Substitutions in a helical minibinder against a Cryosericum DUF6922 protein

The binder covers a largely helical surface of a DUF6922 domain-containing protein from Cryosericum, where aromatic and aliphatic side chains adjoin arginines and a C-terminal loop. All structures and binding effects described here are computed, and none has been measured.

Target sequence: MSIVVRTIHGRQYAYVSRREGKRMIQTYLGPMSRPDVQAAVDGLFEEKGIPERLRRLFWDTDPESLDLSRHATAIIERVLEMGDLQDVRWLQHRYTGTTIAQVLTLSKGLSPRSRVFWNLWFGREEPCAP

Starting binder, 91 residues: NKKEKKKKKFKVILEDLKEALELALEMIKNDGFMSLSEIRQKKRRFKKIKKEIEKMEKKNENKEMFKKLKKLVKEVLKELEKLEKEKKKEQ

This is the structural model for those sequences.
Amino acid sequence: MSIVVRTIHGRQYAYVSRREGKRMIQTYLGPMSRPDVQAAVDGLFEEKGIPERLRRLFWDTDPESLDLSRHATAIIERVLEMGDLQDVRWLQHRYTGTTIAQVLTLSKGLSPRSRVFWNLWFGREEPCAP
Amino acid sequence: NKKEKKKKKFKVILEDLKEALELALEMIKNDGFMSLSEIRQKKRRFKKIKKEIEKMEKKNENKEMFKKLKKLVKEVLKELEKLEKEKKKEQ
Repeated sequence: MSIVVRTIHGRQYAYVSRREGKRMIQTYLGPMSRPDVQAAVDGLFEEKGIPERLRRLFWDTDPESLDLSRHATAIIERVLEMGDLQDVRWLQHRYTGTTIAQVLTLSKGLSPRSRVFWNLWFGREEPCAP
Repeated sequence: NKKEKKKKKFKVILEDLKEALELALEMIKNDGFMSLSEIRQKKRRFKKIKKEIEKMEKKNENKEMFKKLKKLVKEVLKELEKLEKEKKKEQ
């Protein structure tokens, strides 16, 4: 199940897309300007797997097999290493700052350049003084 | 021999800091989604980094690198001030 936002004449409308057997079924939620629609989108966003646009970052894995809780480390590493700003915004909404900081501290999958930058950006900087 | 190894390590750390500041500047210029609260938090963060750079400069001989680092962090703070003023106008 995933969220689909369509822009029509400059306005945004939310749909829920889900697989039912071989079919994809879309259910209209309403305009994103409505607070109850925004709340429903936020709730569904928290319950389900990776967003559709993030699938491009996981070319080497079946995205249906990714669990946001069980595979949190791998997802955070991939987004921080290869994602754009919108992907990182999603990451910050889905995972706590503490969880992201733990990955930054313990990860072996991040390049040194990415680790230094994100530590600086999130406030988890390596010691600057000798 | 230990002094040479520490100097090489410290040089790498300074280069990494320079690159991180360059990337931070680019992200701030291209990120229109920071809230006023986030902007103010980043201002406090980079003011602290500026003080740390100035502290390291007093203990080190690489004047040219520290000139670059100070310039970069000042540019980051300038862009954050610009964004803060823009967000206040949206209120």

Binder helix 1 lies against target L85, V116, F117, L120 and W121, while helix 2 meets L120, W121 and the loop beyond. Each variant is made from the template, the best design up to that point.

1. F46W enlarges a helix 2 residue that rests on target L120. As far as binding goes, the substitution is predicted to be severely detrimental. The binder can no longer be placed reliably on the target, possibly because the indole is too bulky for the space beside L120.

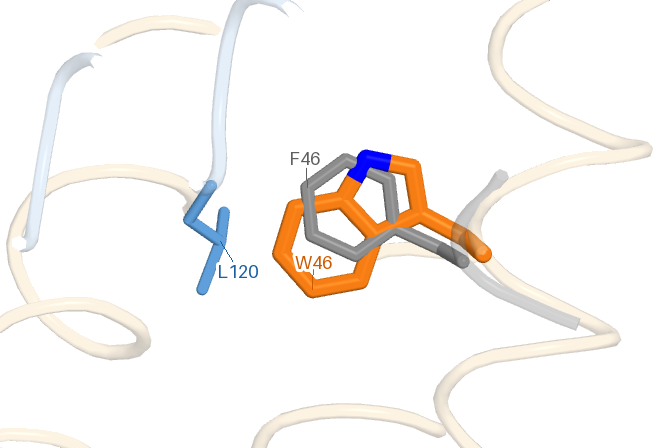
F46W beside target L120, overlaid on the template's pose, with the old side chain gray, the new one orange and the target residue blue. Dashes in these pictures mark polar contacts in a single prediction; the description keeps to bonds found in a majority of the models.

2. F10L replaces a helix 1 ring that lies against target P130. Predicted binding stays about where it was, and the template is kept. Leucine makes no persistent target contact, which suggests that the ring's contact with proline contributes little.

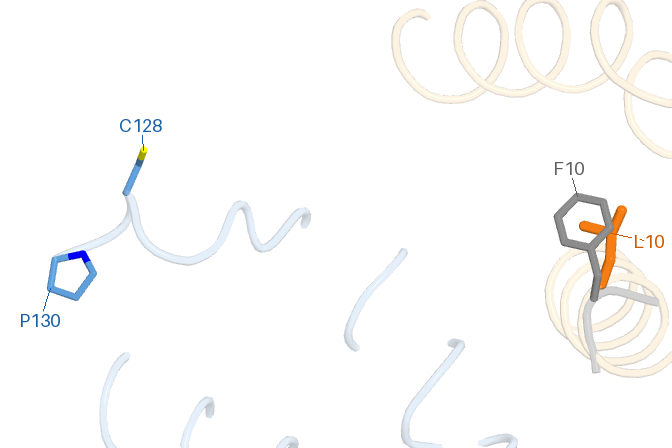
F10L with target C128 and P130.

3. E19P+F33Y+F46P+E52N alters both contact helices and the intervening loop. Binder E19 and F33 graze target R113 and R89, respectively; F46 meets target L120, and E52 lies near the like-charged target E125. So edited, the binder is expected to bind about as strongly, and the template stands. The pose shifts, with binder P46 still against target L120 and N52 hydrogen-bonding to the backbone of target P130. Relief of charge repulsion may offset the usual cost of helical prolines, but the effects cannot be separated.

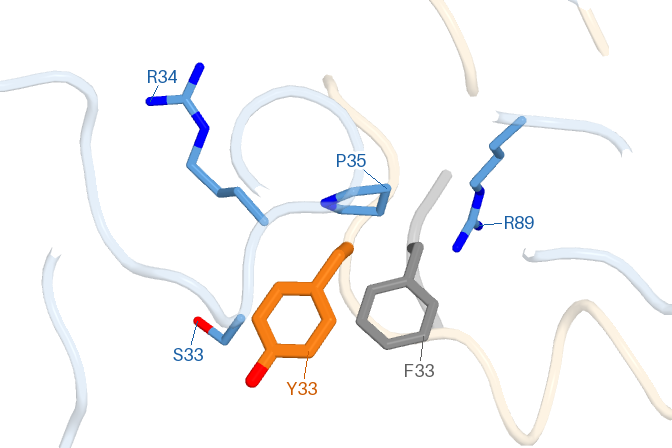
F33Y with target S33, R34, P35 and R89.

4. D16T replaces a helix 1 aspartate that contacts target V116. The binder ends up binding far better in the prediction, and this variant becomes the template. Threonine touches both P112 and V116 of the target, and a shifted pose brings binder L23 against target R113 and binder A24 against target F117, although some contacts with L120 and W121 lapse. A neutral, methyl-bearing side chain probably suits this nonpolar spot better than a carboxylate.

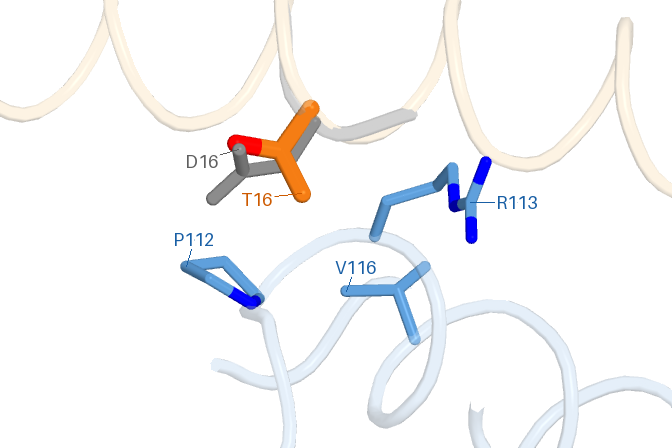
D16T with target P112, R113 and V116, the earlier binder overlaid on the new pose.

5. E19I+D31K+F33Y+K42M changes binder residues that touch, in order, target R113, L85, Q86 and W121. Binder D31 also forms a salt bridge with target R89, and K42 hydrogen-bonds to the W121 backbone. The combination makes predicted binding far worse, and no dependable pose emerges. Placing a positive charge beside R89 is a plausible cause, though it is not tested alone.

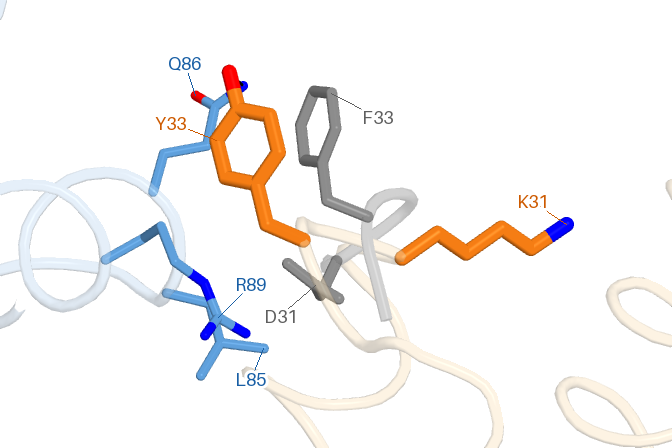
F33Y and D31K with target L85, Q86 and R89.

6. E52R reverses the charge of a helix 2 residue that has no stable target contact in the template. Modelled binding after this substitution is improved, and it is carried forward. Arginine reaches target C128. Its length may help, as may a positive charge near the acidic E125 and E126 of the target loop, although no salt bridge appears.

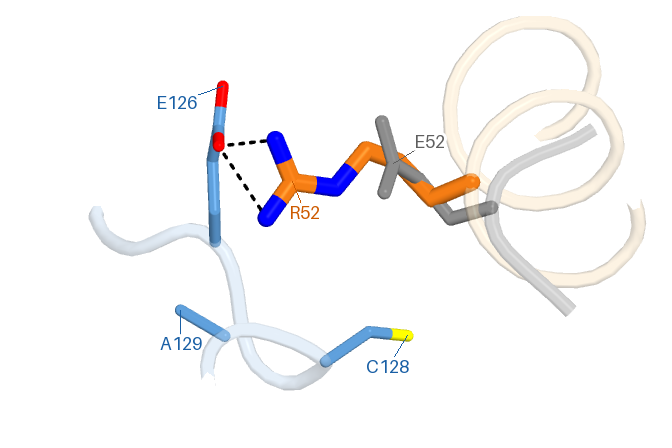
E52R with target E126, C128 and A129.

7. K42Y replaces the helix 2 lysine that lies along target W121 and hydrogen-bonds to its backbone. For binding, the change is computed to be detrimental. Tyrosine also contacts and hydrogen-bonds to W121, while binder M56 loses target C128. These contacts do not clearly explain the decline; a rigid ring may fit less readily than a flexible chain.

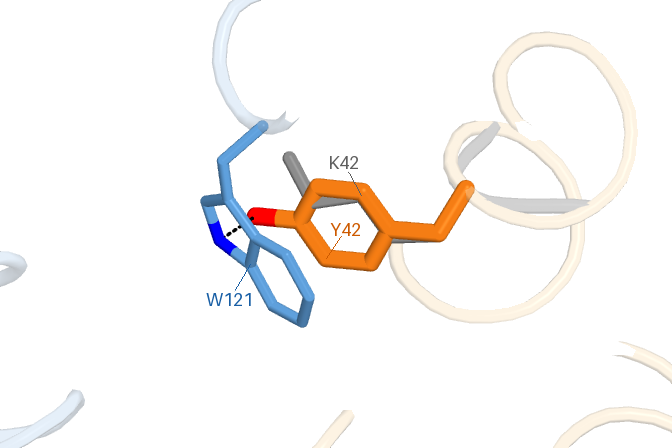
K42Y with target W121, the earlier binder overlaid on the new pose.

8. E79D shortens a helix 3 residue that makes no lasting contact with the target. Predicted binding essentially stays put, as does the template. Aspartate likewise finds no partner. Binder M56 again loses target C128, so that loss alone is unlikely to explain the K42Y result.

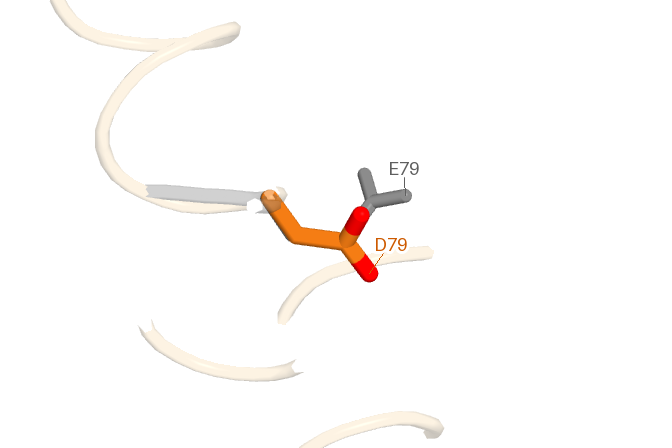
E79D, the earlier binder overlaid on the new pose, with no target residue near enough to draw.

9. E19D+A20D+A24H+R45A mainly alters helix 1, where E19 meets target R113, A20 meets target V116 and F117, and A24 meets F117. Binder R45 hydrogen-bonds to the backbone of target W121 and touches F122 and G123. With these substitutions, the binder is expected to bind less strongly. Binder D20 gains a salt bridge to R113 and H24 a hydrogen bond to the F117 backbone, but A45 retains only G123, and the shifted pose takes binder T16 off target P112 and V116. Larger polar residues in place of the alanines may disturb the seating of the helix, although the lost hydrogen bond at position 45 could also matter.

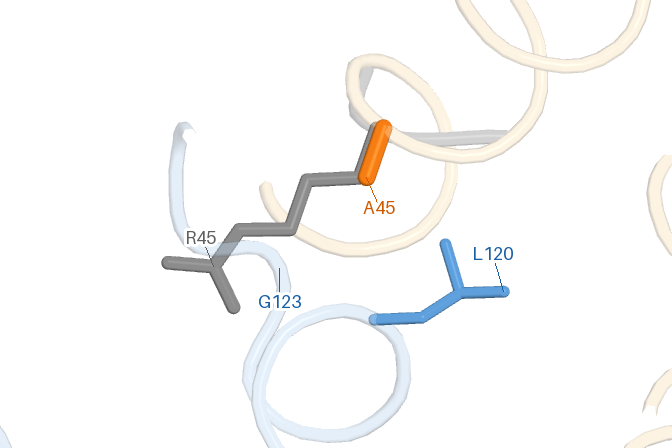
R45A with target L120 and G123, the earlier binder overlaid on the new pose.

10. L23G+D31N+R45N+E86I replaces binder L23, which contacts target R113 and F117; D31, paired with target R89; R45, bonded to the target W121 backbone; and E86, outside the interface. The binder ends up with far worse predicted binding. Glycine only brushes F117, binder N31 keeps target L85 but loses the salt bridge, N45 touches only target G123, and I86 remains unengaged. Lost packing, lost charge pairing and a glycine-weakened helix could each contribute.

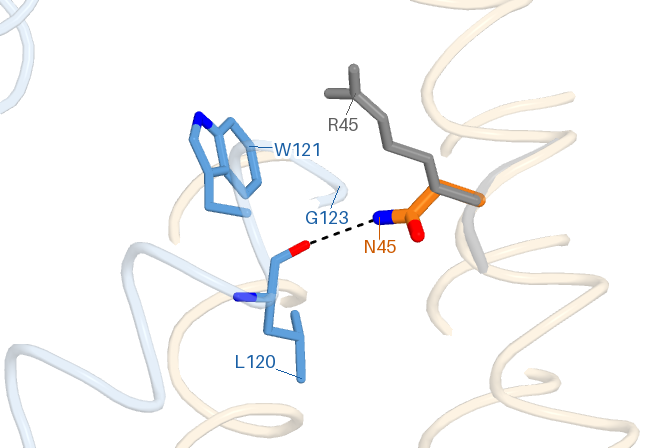
R45N with target L120, W121 and G123, the earlier binder overlaid on the new pose.

11. I13Y+K42L+R45N+V73F spans all three helices. Binder I13 grazes target P127, K42 and R45 hydrogen-bond to the target W121 backbone, and V73 has no regular partner. Together the substitutions make the modelled binder bind better, and all enter the template. Binder Y13 now lies against target V116 and E126, L42 against target W121, and F73 against target L120, while N45 preserves the backbone hydrogen bond. Binder L17 also gains V116 and L120, and E19 forms a salt bridge with target R113. Fuller coverage of the hydrophobic surface is the likely reason, but no single substitution can be credited.

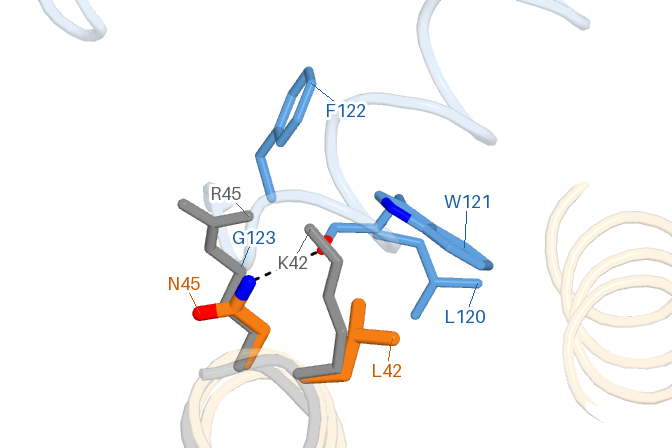
R45N and K42L with target L120, W121, F122 and G123, the earlier binder overlaid on the new pose.

12. T16A trims the threonine that now contacts target R113 and V116. Binding afterwards is predicted to be reduced. Alanine keeps only V116, and binder M27 loses target W121. Taken with D16T, this suggests that threonine's shape matters here as well as its lack of charge.

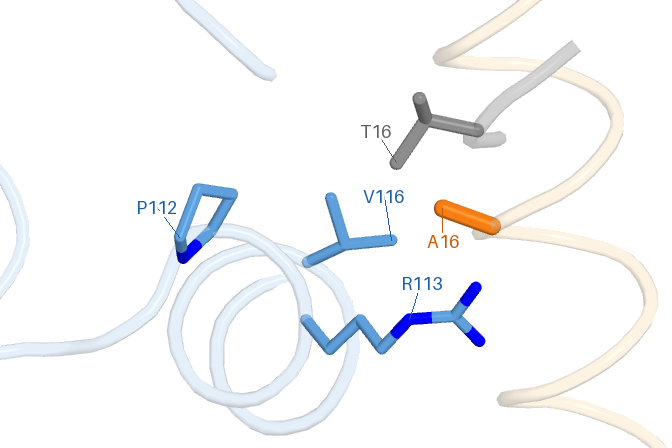
T16A with target P112, R113 and V116.

13. M56L exchanges a helix 2 methionine that touches target A129. As far as predicted binding goes, the substitution is roughly neutral, and it is not retained. Leucine holds no steady contact, implying that this peripheral interaction is dispensable.

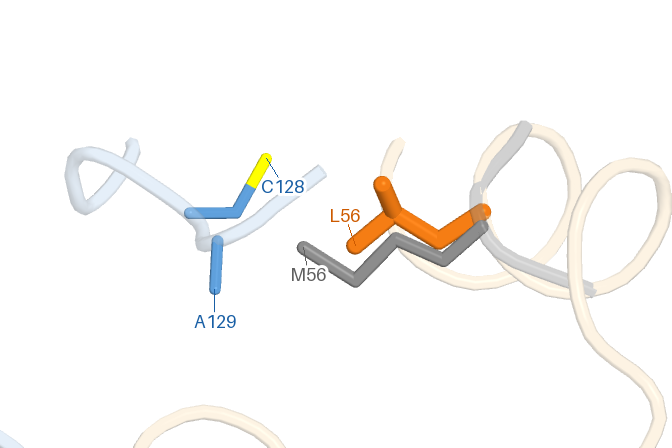
M56L with target C128 and A129.

14. K67A removes a helix 3 charge that does not engage the target. Computed binding stays about level, and the template is unchanged. Alanine is equally uninvolved, as fits a position outside the interface.

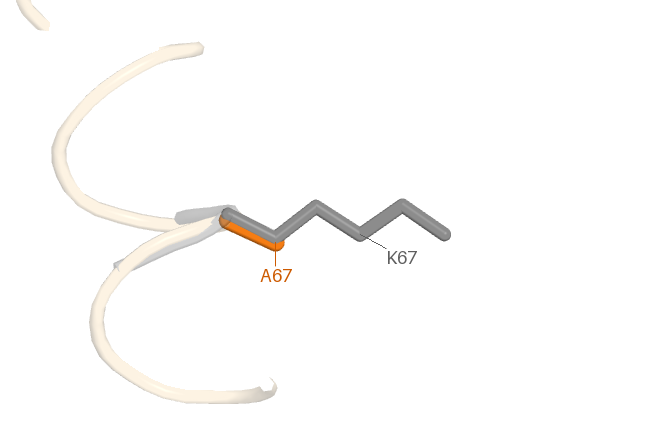
K67A, with no target residue near enough to draw.

15. L25I changes the branching of a helix 1 residue with no sustained target contact. The edited binder is expected to bind about as strongly, so leucine stays. Isoleucine gains no contact either, which probably explains the indifference.

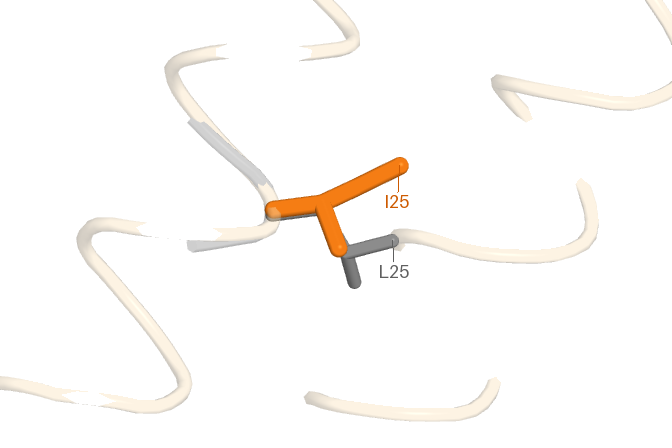
L25I, with no target residue within drawing range.

16. F10W enlarges the binder ring that rests on target P130. The binder ends up predicted to bind about as well as before, and the template is kept. Tryptophan maintains that contact, while binder I49 loses target E125. As with F10L, the position appears tolerant of different hydrophobic side chains.

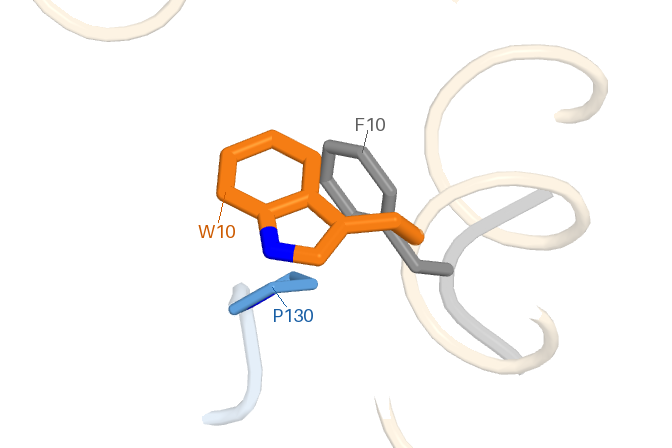
F10W with target P130.

The best design overall is variant 11, which carries I13Y+D16T+K42L+R45N+E52R+V73F. Its interface is modelled with confidence, and it is predicted to bind far better than the starting binder.

Final sequence: NKKEKKKKKFKVYLETLKEALELALEMIKNDGFMSLSEIRQLKRNFKKIKKRIEKMEKKNENKEMFKKLKKLFKEVLKELEKLEKEKKKEQ

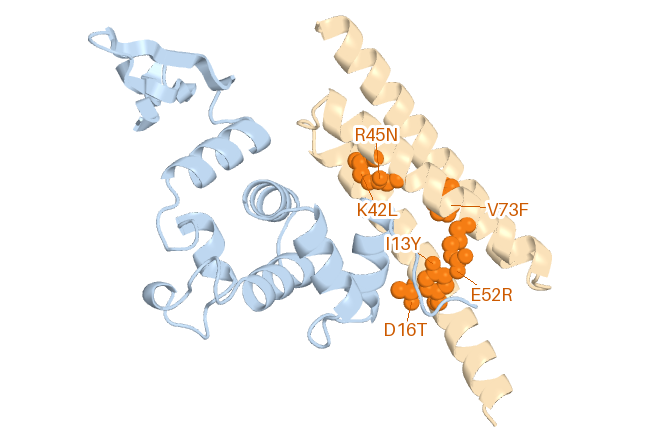
The final complex, with the target pale blue, the binder pale orange and side chains that differ from the start as orange spheres.

The predictions favor broad nonpolar coverage of target V116, F117, L120 and W121. On binder helix 1, this comes from threonine at 16, the best-supported single choice, and alanines at 20 and 24, set among L17, L21, L23, M27 and I28. Binder F46 and I49 add cover from helix 2, while Y13, L42, N45 and F73 are supported as a group. Around this core, the favored design pairs acidic binder residues 31 and 38 with target R89 and 19 with target R113, hydrogen-bonds from position 45 to the W121 backbone, and points an arginine at 52 toward the target loop.

The predictions disfavor aspartate or alanine at binder position 16, tyrosine at 42 and especially tryptophan at 46. On the weaker evidence of combined substitutions, they also argue against larger polar residues at 20 and 24, glycine at 23 and loss of the acid at 31. Binder positions 10, 25, 56, 67 and 79 tolerate the substitutions tried, without predicted gain.